# Fitting a nanobody to the helices of a glutaredoxin

A helical surface that mixes greasy side chains with charged ones poses an awkward chemical problem. A binder gains by covering the nonpolar parts, but it pays for every charged group that it strips of water and leaves without a partner. The site here, on a glutaredoxin from Gammaproteobacteria, is such a surface, with tyrosines and aliphatic residues set among acids and bases.

The target sequence is: MITEPMTMANEETLILYLRNGCGYCHYVQDAIRKLGLTVEERNIWEDPAFEEELMSVTGRRVVPVLRAIDNEGASRWIPESRDIIEYLVSHHSAD

The binder is a 113-residue nanobody (VHH), which starts as: QVQLQESGGGLVQPGGSLRLSCAASGTIILFFDMGWYRQAPGKERELVASIDHLGNIKYAESVEGRFTISRDNVKNTLYLQMNSLKPEDTAMYYCRDEHDGSWGQGTQVTVSS

This is the structural model for those sequences.
């Protein structure tokens, strides 16, 4: 059984960086549910490695951030809840 | 950039009905908290009705039971059905995207005999 996140529409693996009590993260989680997508969640308050990863890439400890990994392993990092949702709709809502 | 365009206002007699529309672009109203506000001359803008991104709805006490907020996610349009209109409902009505704080230009509703 495959336990890793899988995307059906764009062949991308989706990872959402979030934290407890994050209102903007809830907007993104709700959008993911409404779009029927499978997304791995990485809680930066539960694992310091995730926070360090965000810091190394974005320069800030601010969530939500979506990481989209293409089938060649290249990552696109998308901060900001509105931009994340627009990306998901544009790239993953054709179904 | 969020753009909101209200329509459907007009002049109506007491007891009448109007349906306001708010066509949205630059946002996807299914995913964000949205609201209708109104402002009578010389008064502060006040919340009339809201629908949050989870689908929860709130109404101002003065309109509850008479007004209904709804949305069409295909047309990306927010609605306010206003029934049993009263002179005190006379105001400029505004649509708002609560996530960004963006406002529409407004549509006038005038209730008079």
């Amino acid at each position: 059984m495959i336990t890793e996140p899988m995307t059906m529409a764009n062949e991308e693996t989706l990872i959402l960086y979030l934290r407890n009590g994050c209102g903007y993260c809830h907007y993104v989680q709700d959008a993911i549910r409404k779009l029927g997508l499978t997304v791995e969640e990485r809680n930066i308050w539960e694992d310091p490695a995730f926070e360090e990863e965000l810091m190394s890439v974005t320069g800030r400890r601010v969530v939500p951030v979506l990481r989209a990994i293409d089938n060649e392993g290249a990552s696109r990092w998308i901060p900001e809840s509105r931009d994340i949702i627009e990306y998901l709709v544009s790239h993953h809502s054709a179904d | 950039q969020v753009q909101l365009q209200e329509s459907g206002g007009g002049l109506v007699q007491p007891g009448g009905s109007l349906r306001l529309s708010c066509a949205a672009s630059g946002t996807i109203i299914l995913f964000f908290d949205m609201g209708w506000y109104r402002q009578a001359p010389g008064k502060e803008r006040e919340l009339v009705a809201s629908i949050d991104h989870l689908g929860n709805i709130k109404y101002a006490e003065s309109v509850e039971g008479r007004f209904t907020i709804s949305r069409d996610n295909v047309k990306n349009t927010l609605y306010l059905q206003m029934n049993s209109l009263k002179p005190e409902d006379t105001a400029m009505y505004y649509c708002r995207d609560e996530h960004d704080g963006s406002w529409g230009q407004g549509t006038q509703v005038t209730v008079s005999s």

Residues are numbered sequentially along each chain, without an antibody numbering scheme, and CDR1, CDR2 and CDR3 are the nanobody's binding loops. Every structure and effect described here is computed, and none is measured.

Each mutant makes one change to the parent, meaning the best design so far. The starting design has no reliable predicted position on the target.

## 1. D33->L

Does the D33->L mutant outperform the parent at binding?

Prediction: No, it underperforms. The change replaces an acid in CDR1 with a nonpolar side chain of similar size. Neither version can be placed reliably on the target, so there are no contacts to explain the loss. D33 stays.

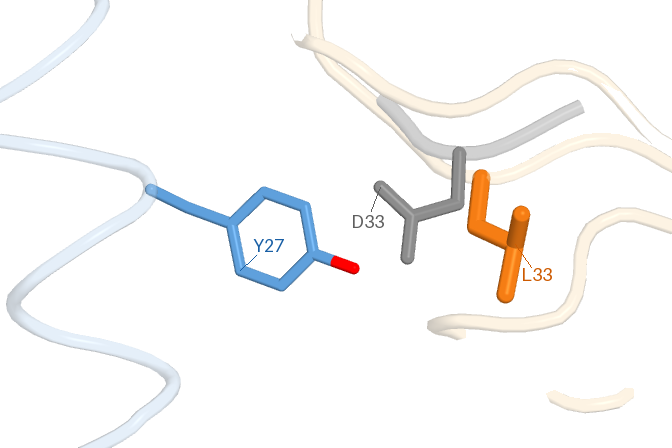
D33->L near target Y27, with the old side chain in gray, the new one in orange and the target's residues in blue. Each close-up shows one of several predicted models, with close polar atoms joined by dashes; the text counts only contacts that most of the models share.

## 2. F31->I

Is the interaction with the target likely to be reinforced by F31->I?

Prediction: No, it is likely undermined. This CDR1 position trades a flat aromatic ring for a smaller, branched side chain. The ring may offer useful surface, though the binding geometry is uncertain both before and after. The parent keeps F31.

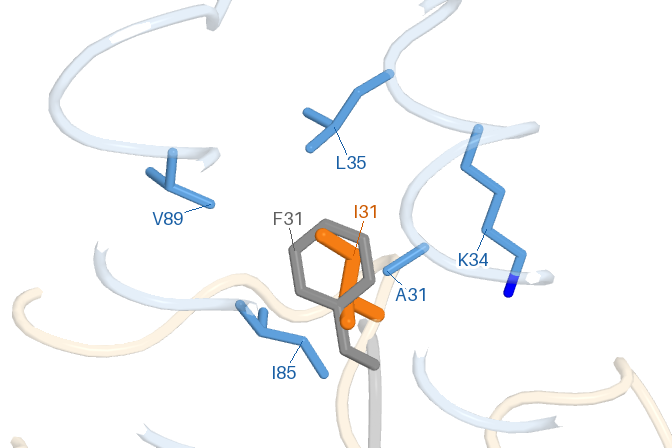
F31->I with target A31, K34, L35, I85 and V89.

## 3. F32->L

Should the F32->L mutant be considered a downgrade from the parent?

Prediction: Yes, a downgrade. Leucine keeps this CDR1 position hydrophobic, which hints that size or shape matters as well as greasiness. Neither model is settled enough to show how, and the change is dropped.

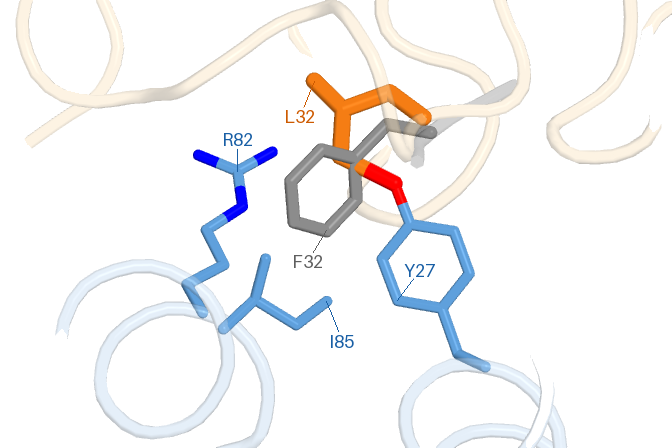
F32->L beside target Y27, R82 and I85.

## 4. F31->Y

Is F31->Y likely to be harmful to binding?

Prediction: No, it is likely beneficial. The parent has no dependable placement, but with one added hydroxyl the nanobody takes up a defined position, and its Y31 rests against target A31, K34, I85 and V89.

Those residues offer a largely nonpolar patch, counting the hydrocarbon stem of the lysine. Tyrosine plausibly suits it by covering the patch with a ring while presenting a polar tip to the surroundings. No hydrogen bond is seen for the hydroxyl, so its exact role is unclear. This mutant becomes the parent.

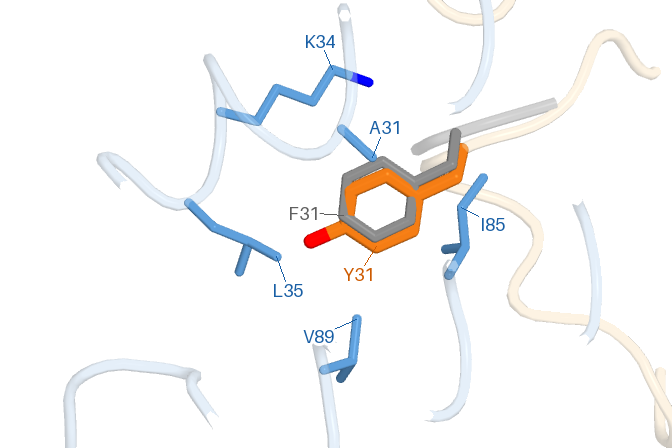
F31->Y among target A31, K34, L35, I85 and V89.

## 5. D100->E

Does D100->E impair the nanobody's binding to the target?

Prediction: No, binding is left about as it was. In CDR3, D100 forms a salt bridge with target R82, and glutamate makes the same pairing. This parent seems to accommodate the extra methylene, although binder T27 stops leaning on target R82. With nothing gained, D100 is retained.

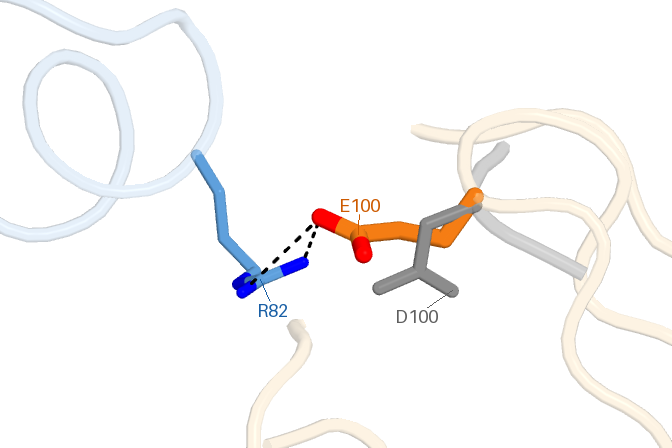
D100->E next to target R82.

## 6. H53->P

Is H53->P harmful or helpful to the complex?

Prediction: Very harmful. H53, in CDR2, lies against target Y27 and D30, hydrogen bonds to D30 and makes a backbone hydrogen bond with target K34. The proline mutant has no trustworthy placement. Proline lacks both the polar imidazole and a backbone NH, and it restricts the loop's shape, any of which could disrupt these interactions. H53 stays.

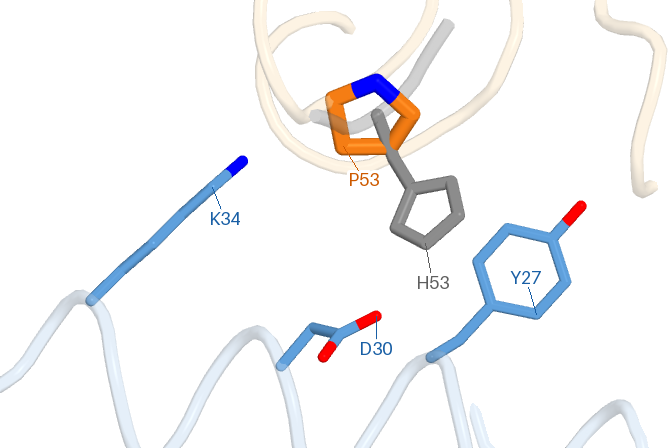
H53->P laid onto the parent's pose, with target Y27, D30 and K34.

## 7. D100->W

Does the D100->W mutant bind better than the parent?

Prediction: No, it does far worse. The change removes the CDR3 acid that pairs with target R82, and the model can no longer position the nanobody with confidence. Tryptophan can stack against arginine in other settings, but here a bulky neutral ring appears to be a poor substitute for a negative charge. The parent is unchanged.

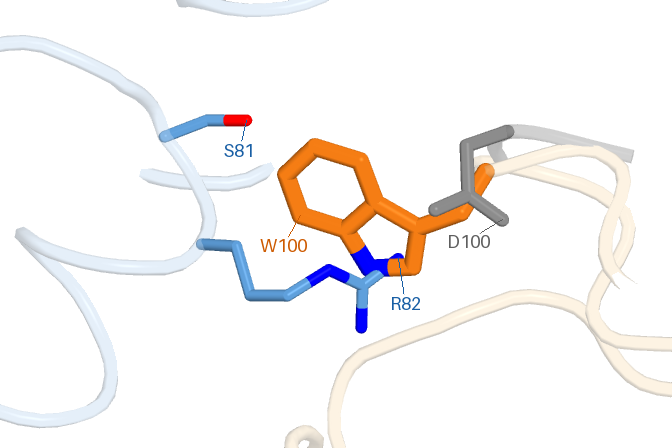
D100->W overlaid on the parent's pose, near target S81 and R82.

## 8. H99->R

Is H99->R likely to strengthen the interaction?

Prediction: No, it is likely to weaken it severely. H99 in CDR3 sits against target Y24 and Y27 and hydrogen bonds to target S81 and R82. With arginine, no clear binding arrangement emerges. The longer side chain may not fit, and it would bring a positive charge close to target R82. The change is discarded.

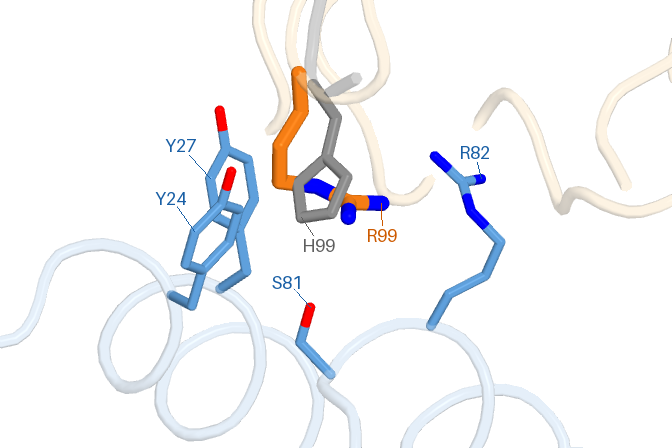
H99->R placed on the parent's pose, with target Y24, Y27, S81 and R82.

## 9. F32->I

Is the F32->I mutant a step down from the parent?

Prediction: Yes, a large step down. In this parent, the CDR1 ring of F32 touches target Y27, R82 and I85, while the isoleucine mutant cannot be docked convincingly. Leucine also loses ground at this position, so a reasonable inference is that a broad, flat ring spans these residues better than a branched aliphatic group. F32 is kept.

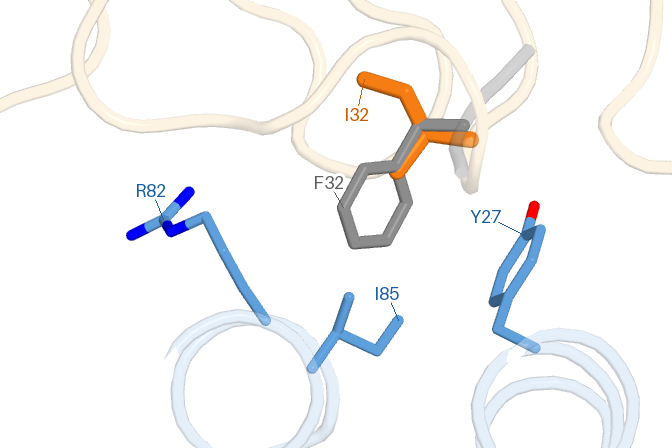
F32->I with target Y27, R82 and I85.

## 10. Y31->G

Is Y31->G likely to hurt binding?

Prediction: Yes, it is likely harmful. Glycine removes the CDR1 side chain that covers target A31, K34, I85 and V89, and the nanobody's position becomes uncertain again. Lost packing is the simplest explanation, and a more flexible loop may add to the cost. Y31 remains.

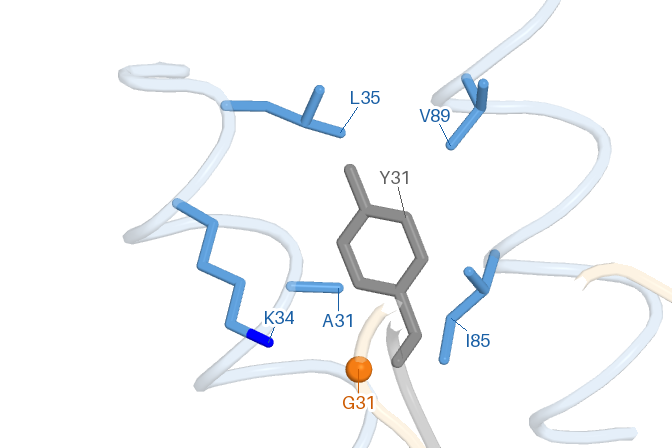
Y31->G laid onto the parent's pose, facing target A31, K34, L35, I85 and V89.

## 11. D33->Y

Does D33->Y impair binding to the target?

Prediction: Yes, binding is badly impaired. D33 in CDR1 both touches target Y27 and hydrogen bonds to it, whereas the mutant yields no reliable complex. Taken with the leucine result, this suggests that the position favors a compact hydrogen bond acceptor over a greasy or bulky group. The parent keeps D33.

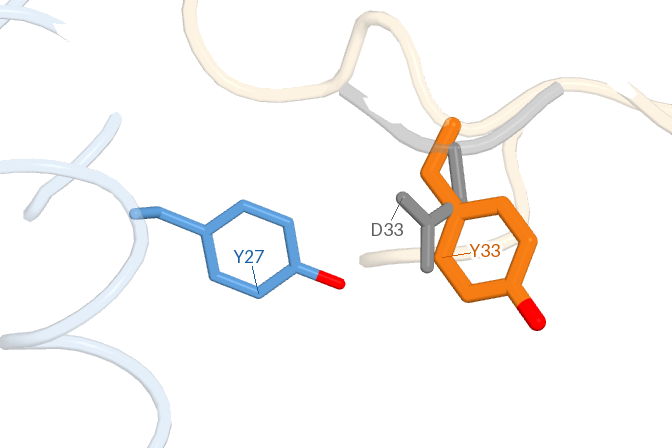
D33->Y superimposed on the parent's pose, beside target Y27.

## 12. I28->L

Does I28->L harm or help the complex with the target?

Prediction: It helps. Both isomers contact target E86 and V89 from CDR1, and elsewhere binder V2 and T27 lose their packing against target R82. The contacts alone therefore do not explain the gain. Moving the branch point one carbon away from the backbone may let the side chain or its loop settle more comfortably. The new parent carries L28 and Y31.

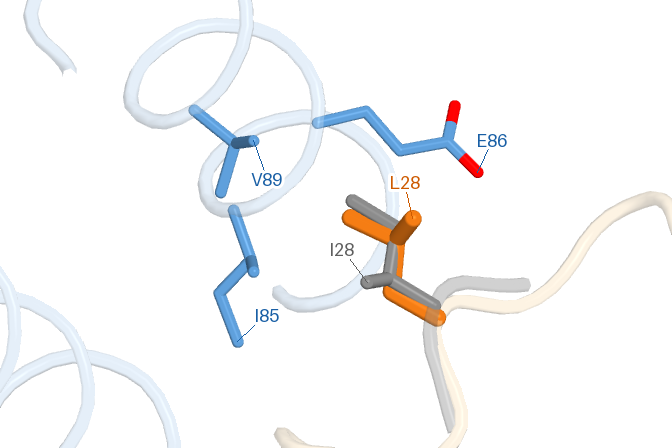
I28->L alongside target I85, E86 and V89.

## 13. T27->E

Does the T27->E mutant outdo the parent at binding?

Prediction: No, it falls short. T27 in CDR1 hydrogen bonds to target R82. Glutamate instead lies against that arginine and forms a salt bridge, and binder V2 regains contact with it too.

These look like gains, so the contacts leave the result unexplained. One possibility is that another acid near an arginine already paired with binder D100 does not repay the cost of shedding its water. T27 stays.

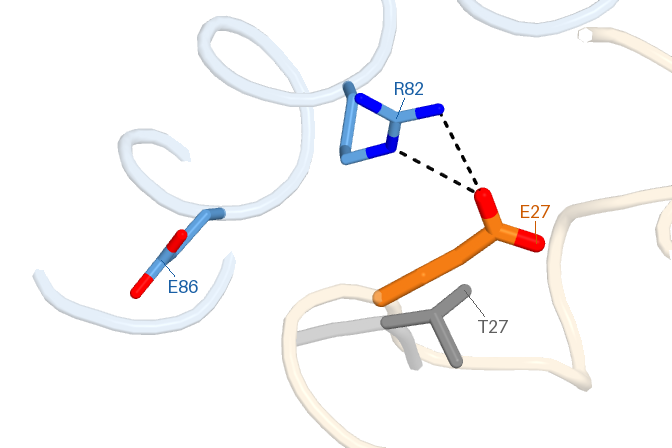
T27->E near target R82 and E86.

## 14. D100->E with L28 in place

Is the interaction likely to be reinforced by D100->E now that the parent carries L28?

Prediction: No, it is likely undermined. D100 still forms its salt bridge from CDR3 to target R82, but this time the glutamate mutant has no well-defined placement. The same change is neutral with I28, so tolerance for a longer acid may depend on small differences in how the nanobody sits. The change is not kept.

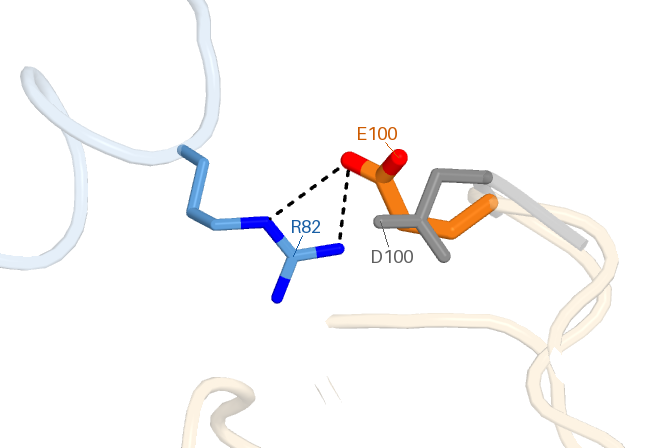
D100->E in the L28 parent, with target R82.

## 15. H99->V

Should we regard the H99->V mutant as a downgrade?

Prediction: No, it is a large upgrade. In this parent, H99 contacts target Y24 and Y27 and hydrogen bonds to target S81. Valine gives up that bond but stays against the tyrosines. Elsewhere, binder V2 and T27 now press against target R82, and binder F32 reaches target S81.

A compact nonpolar residue at this CDR3 position may suit the aromatic rings and let neighboring parts of the nanobody move closer. That would also fit the poor result with the long, charged arginine. A hydrogen bond can evidently be worth trading away in these models. V99 joins L28 and Y31 in the parent.

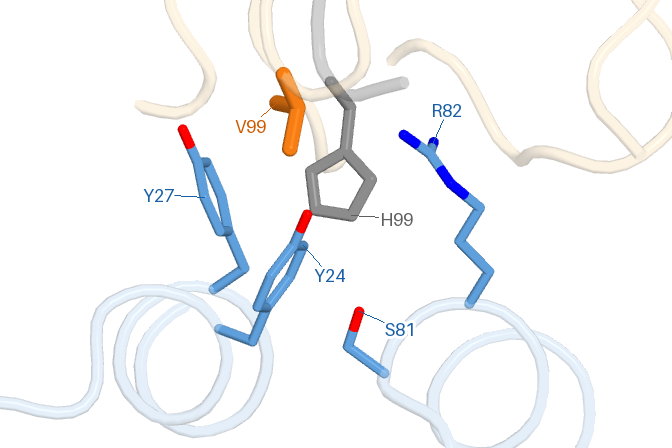
H99->V among target Y24, Y27, S81 and R82.

## 16. D100->N

Is D100->N likely to be detrimental to binding?

Prediction: Yes, strongly so. D100 in CDR3 now hydrogen bonds to target Y24 as well as pairing with target R82. The asparagine mutant cannot be positioned with any certainty. Since asparagine is nearly the same size and can still form hydrogen bonds, the comparison points to the negative charge as the important feature. D100 stays.

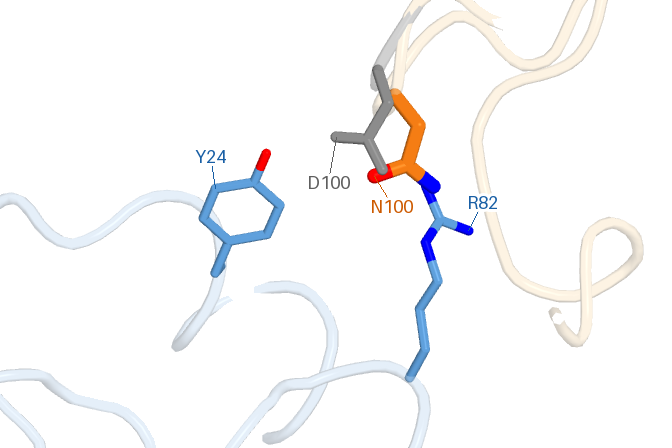
D100->N laid onto the parent's pose, with target Y24 and R82.

## 17. D100->Y

Does D100->Y weaken the nanobody's hold on the target?

Prediction: Yes, it weakens it greatly. Tyrosine does find a place in CDR3, touching target Y24 and R82 and hydrogen bonding to target S81. However, the aspartate's salt bridge to R82 and hydrogen bond to Y24 are gone.

Other polar links disappear too: binder T27 and D97 lose their hydrogen bond and salt bridge, respectively, with target R82, and binder H53 loses its hydrogen bond to target D30. The large neutral ring seems to disturb the wider interface, and the change is rejected.

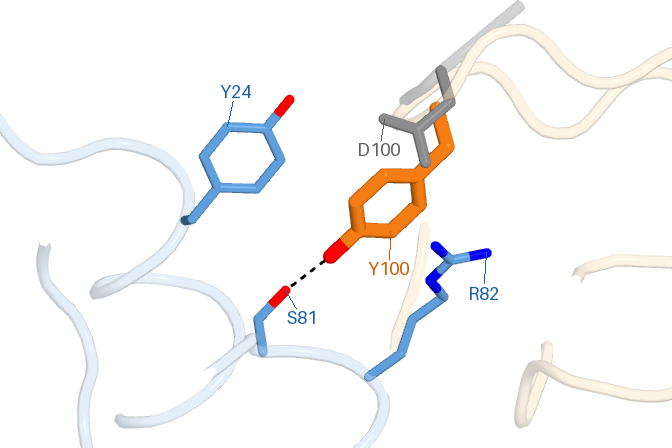
D100->Y beside target Y24, S81 and R82.

## 18. Y31->R

Is Y31->R helpful or harmful to the complex?

Prediction: Harmful, by a wide margin. The CDR1 tyrosine covers target A31, K34, I85 and V89, and replacing it leaves no convincing bound arrangement. Arginine would put a positive charge on a mostly nonpolar patch beside a lysine, which is probably a poor match. Y31 is retained.

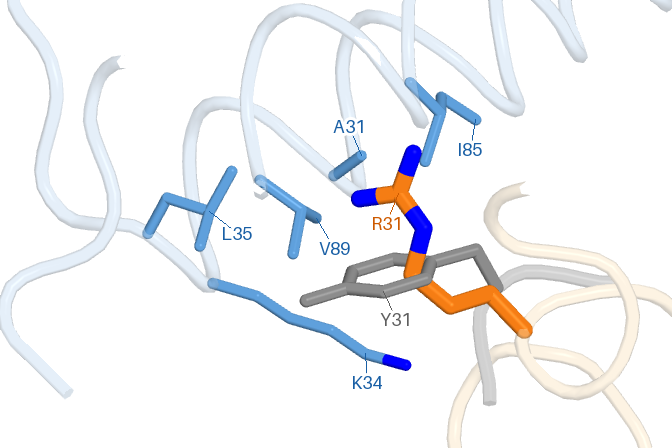
Y31->R overlaid on the parent's pose, with target A31, K34, L35, I85 and V89.

## 19. L28->Y

Does the L28->Y mutant outperform the parent at binding?

Prediction: No, it underperforms badly. In this parent, L28 in CDR1 nestles against target I85, E86 and V89. Tyrosine keeps E86 and V89 but loses I85, and binder D100 loses its hydrogen bond to target Y24. The longer, rigid ring may fit this spot poorly and shift the nanobody enough to affect CDR3. L28 stays.

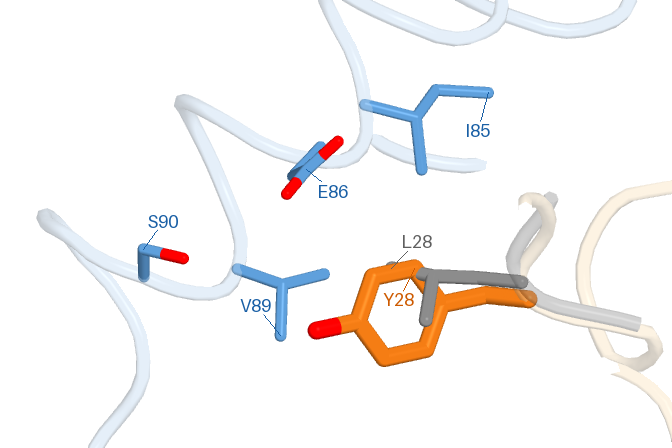
L28->Y near target I85, E86, V89 and S90.

## The resulting design

The best design overall is mutant 15, which combines I28->L, F31->Y and H99->V. It is predicted to bind far better than the starting nanobody, and its interface is modelled with confidence.

Its sequence is: QVQLQESGGGLVQPGGSLRLSCAASGTLILYFDMGWYRQAPGKERELVASIDHLGNIKYAESVEGRFTISRDNVKNTLYLQMNSLKPEDTAMYYCRDEVDGSWGQGTQVTVSS

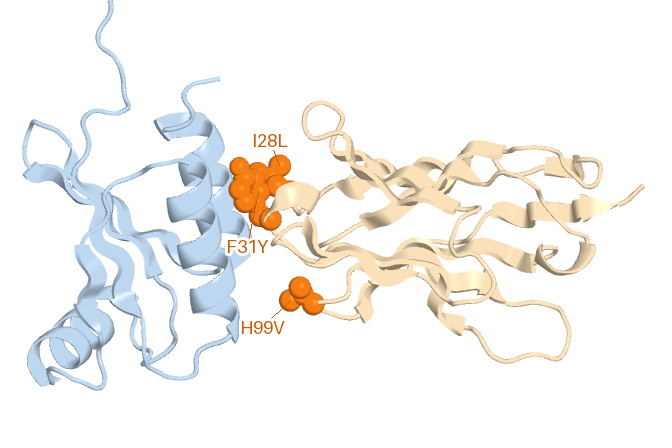
The whole final complex, with the target in pale blue, the binder in pale orange and the side chains that differ from the start as orange spheres.

## What this target wants from a binder

The predictions favor closely fitted hydrophobic packing from CDR1. Leucine does best at binder position 28, against target I85, E86 and V89. Position 31 favors tyrosine over target A31, K34, I85 and V89, and position 32 favors phenylalanine across target Y27, S81, R82 and I85. In CDR3, position 99 favors a small nonpolar valine against target Y24 and Y27.

Around that packing, the models favor specific polar partners. Binder position 100 calls for a negative charge to meet target R82, with aspartate more dependable than glutamate. Binder D33 hydrogen bonds to target Y27, H53 to target D30 and K34, and T27 to target R82. The nanobody's V2, L30, L54 and D97 also make contact, but no mutant tests them.

The changes to avoid, according to the predictions, are removing the rings at binder positions 31 and 32, adding large rings at 28, 33 or 100, and placing arginine at 31 or 99, near the target's own positive charges. Leucine at 33 and proline at 53 are also disfavored. Around target R82, the models favor keeping the existing charge pairing as it is, since neutralizing binder D100 and adding an acid at position 27 both lower predicted binding.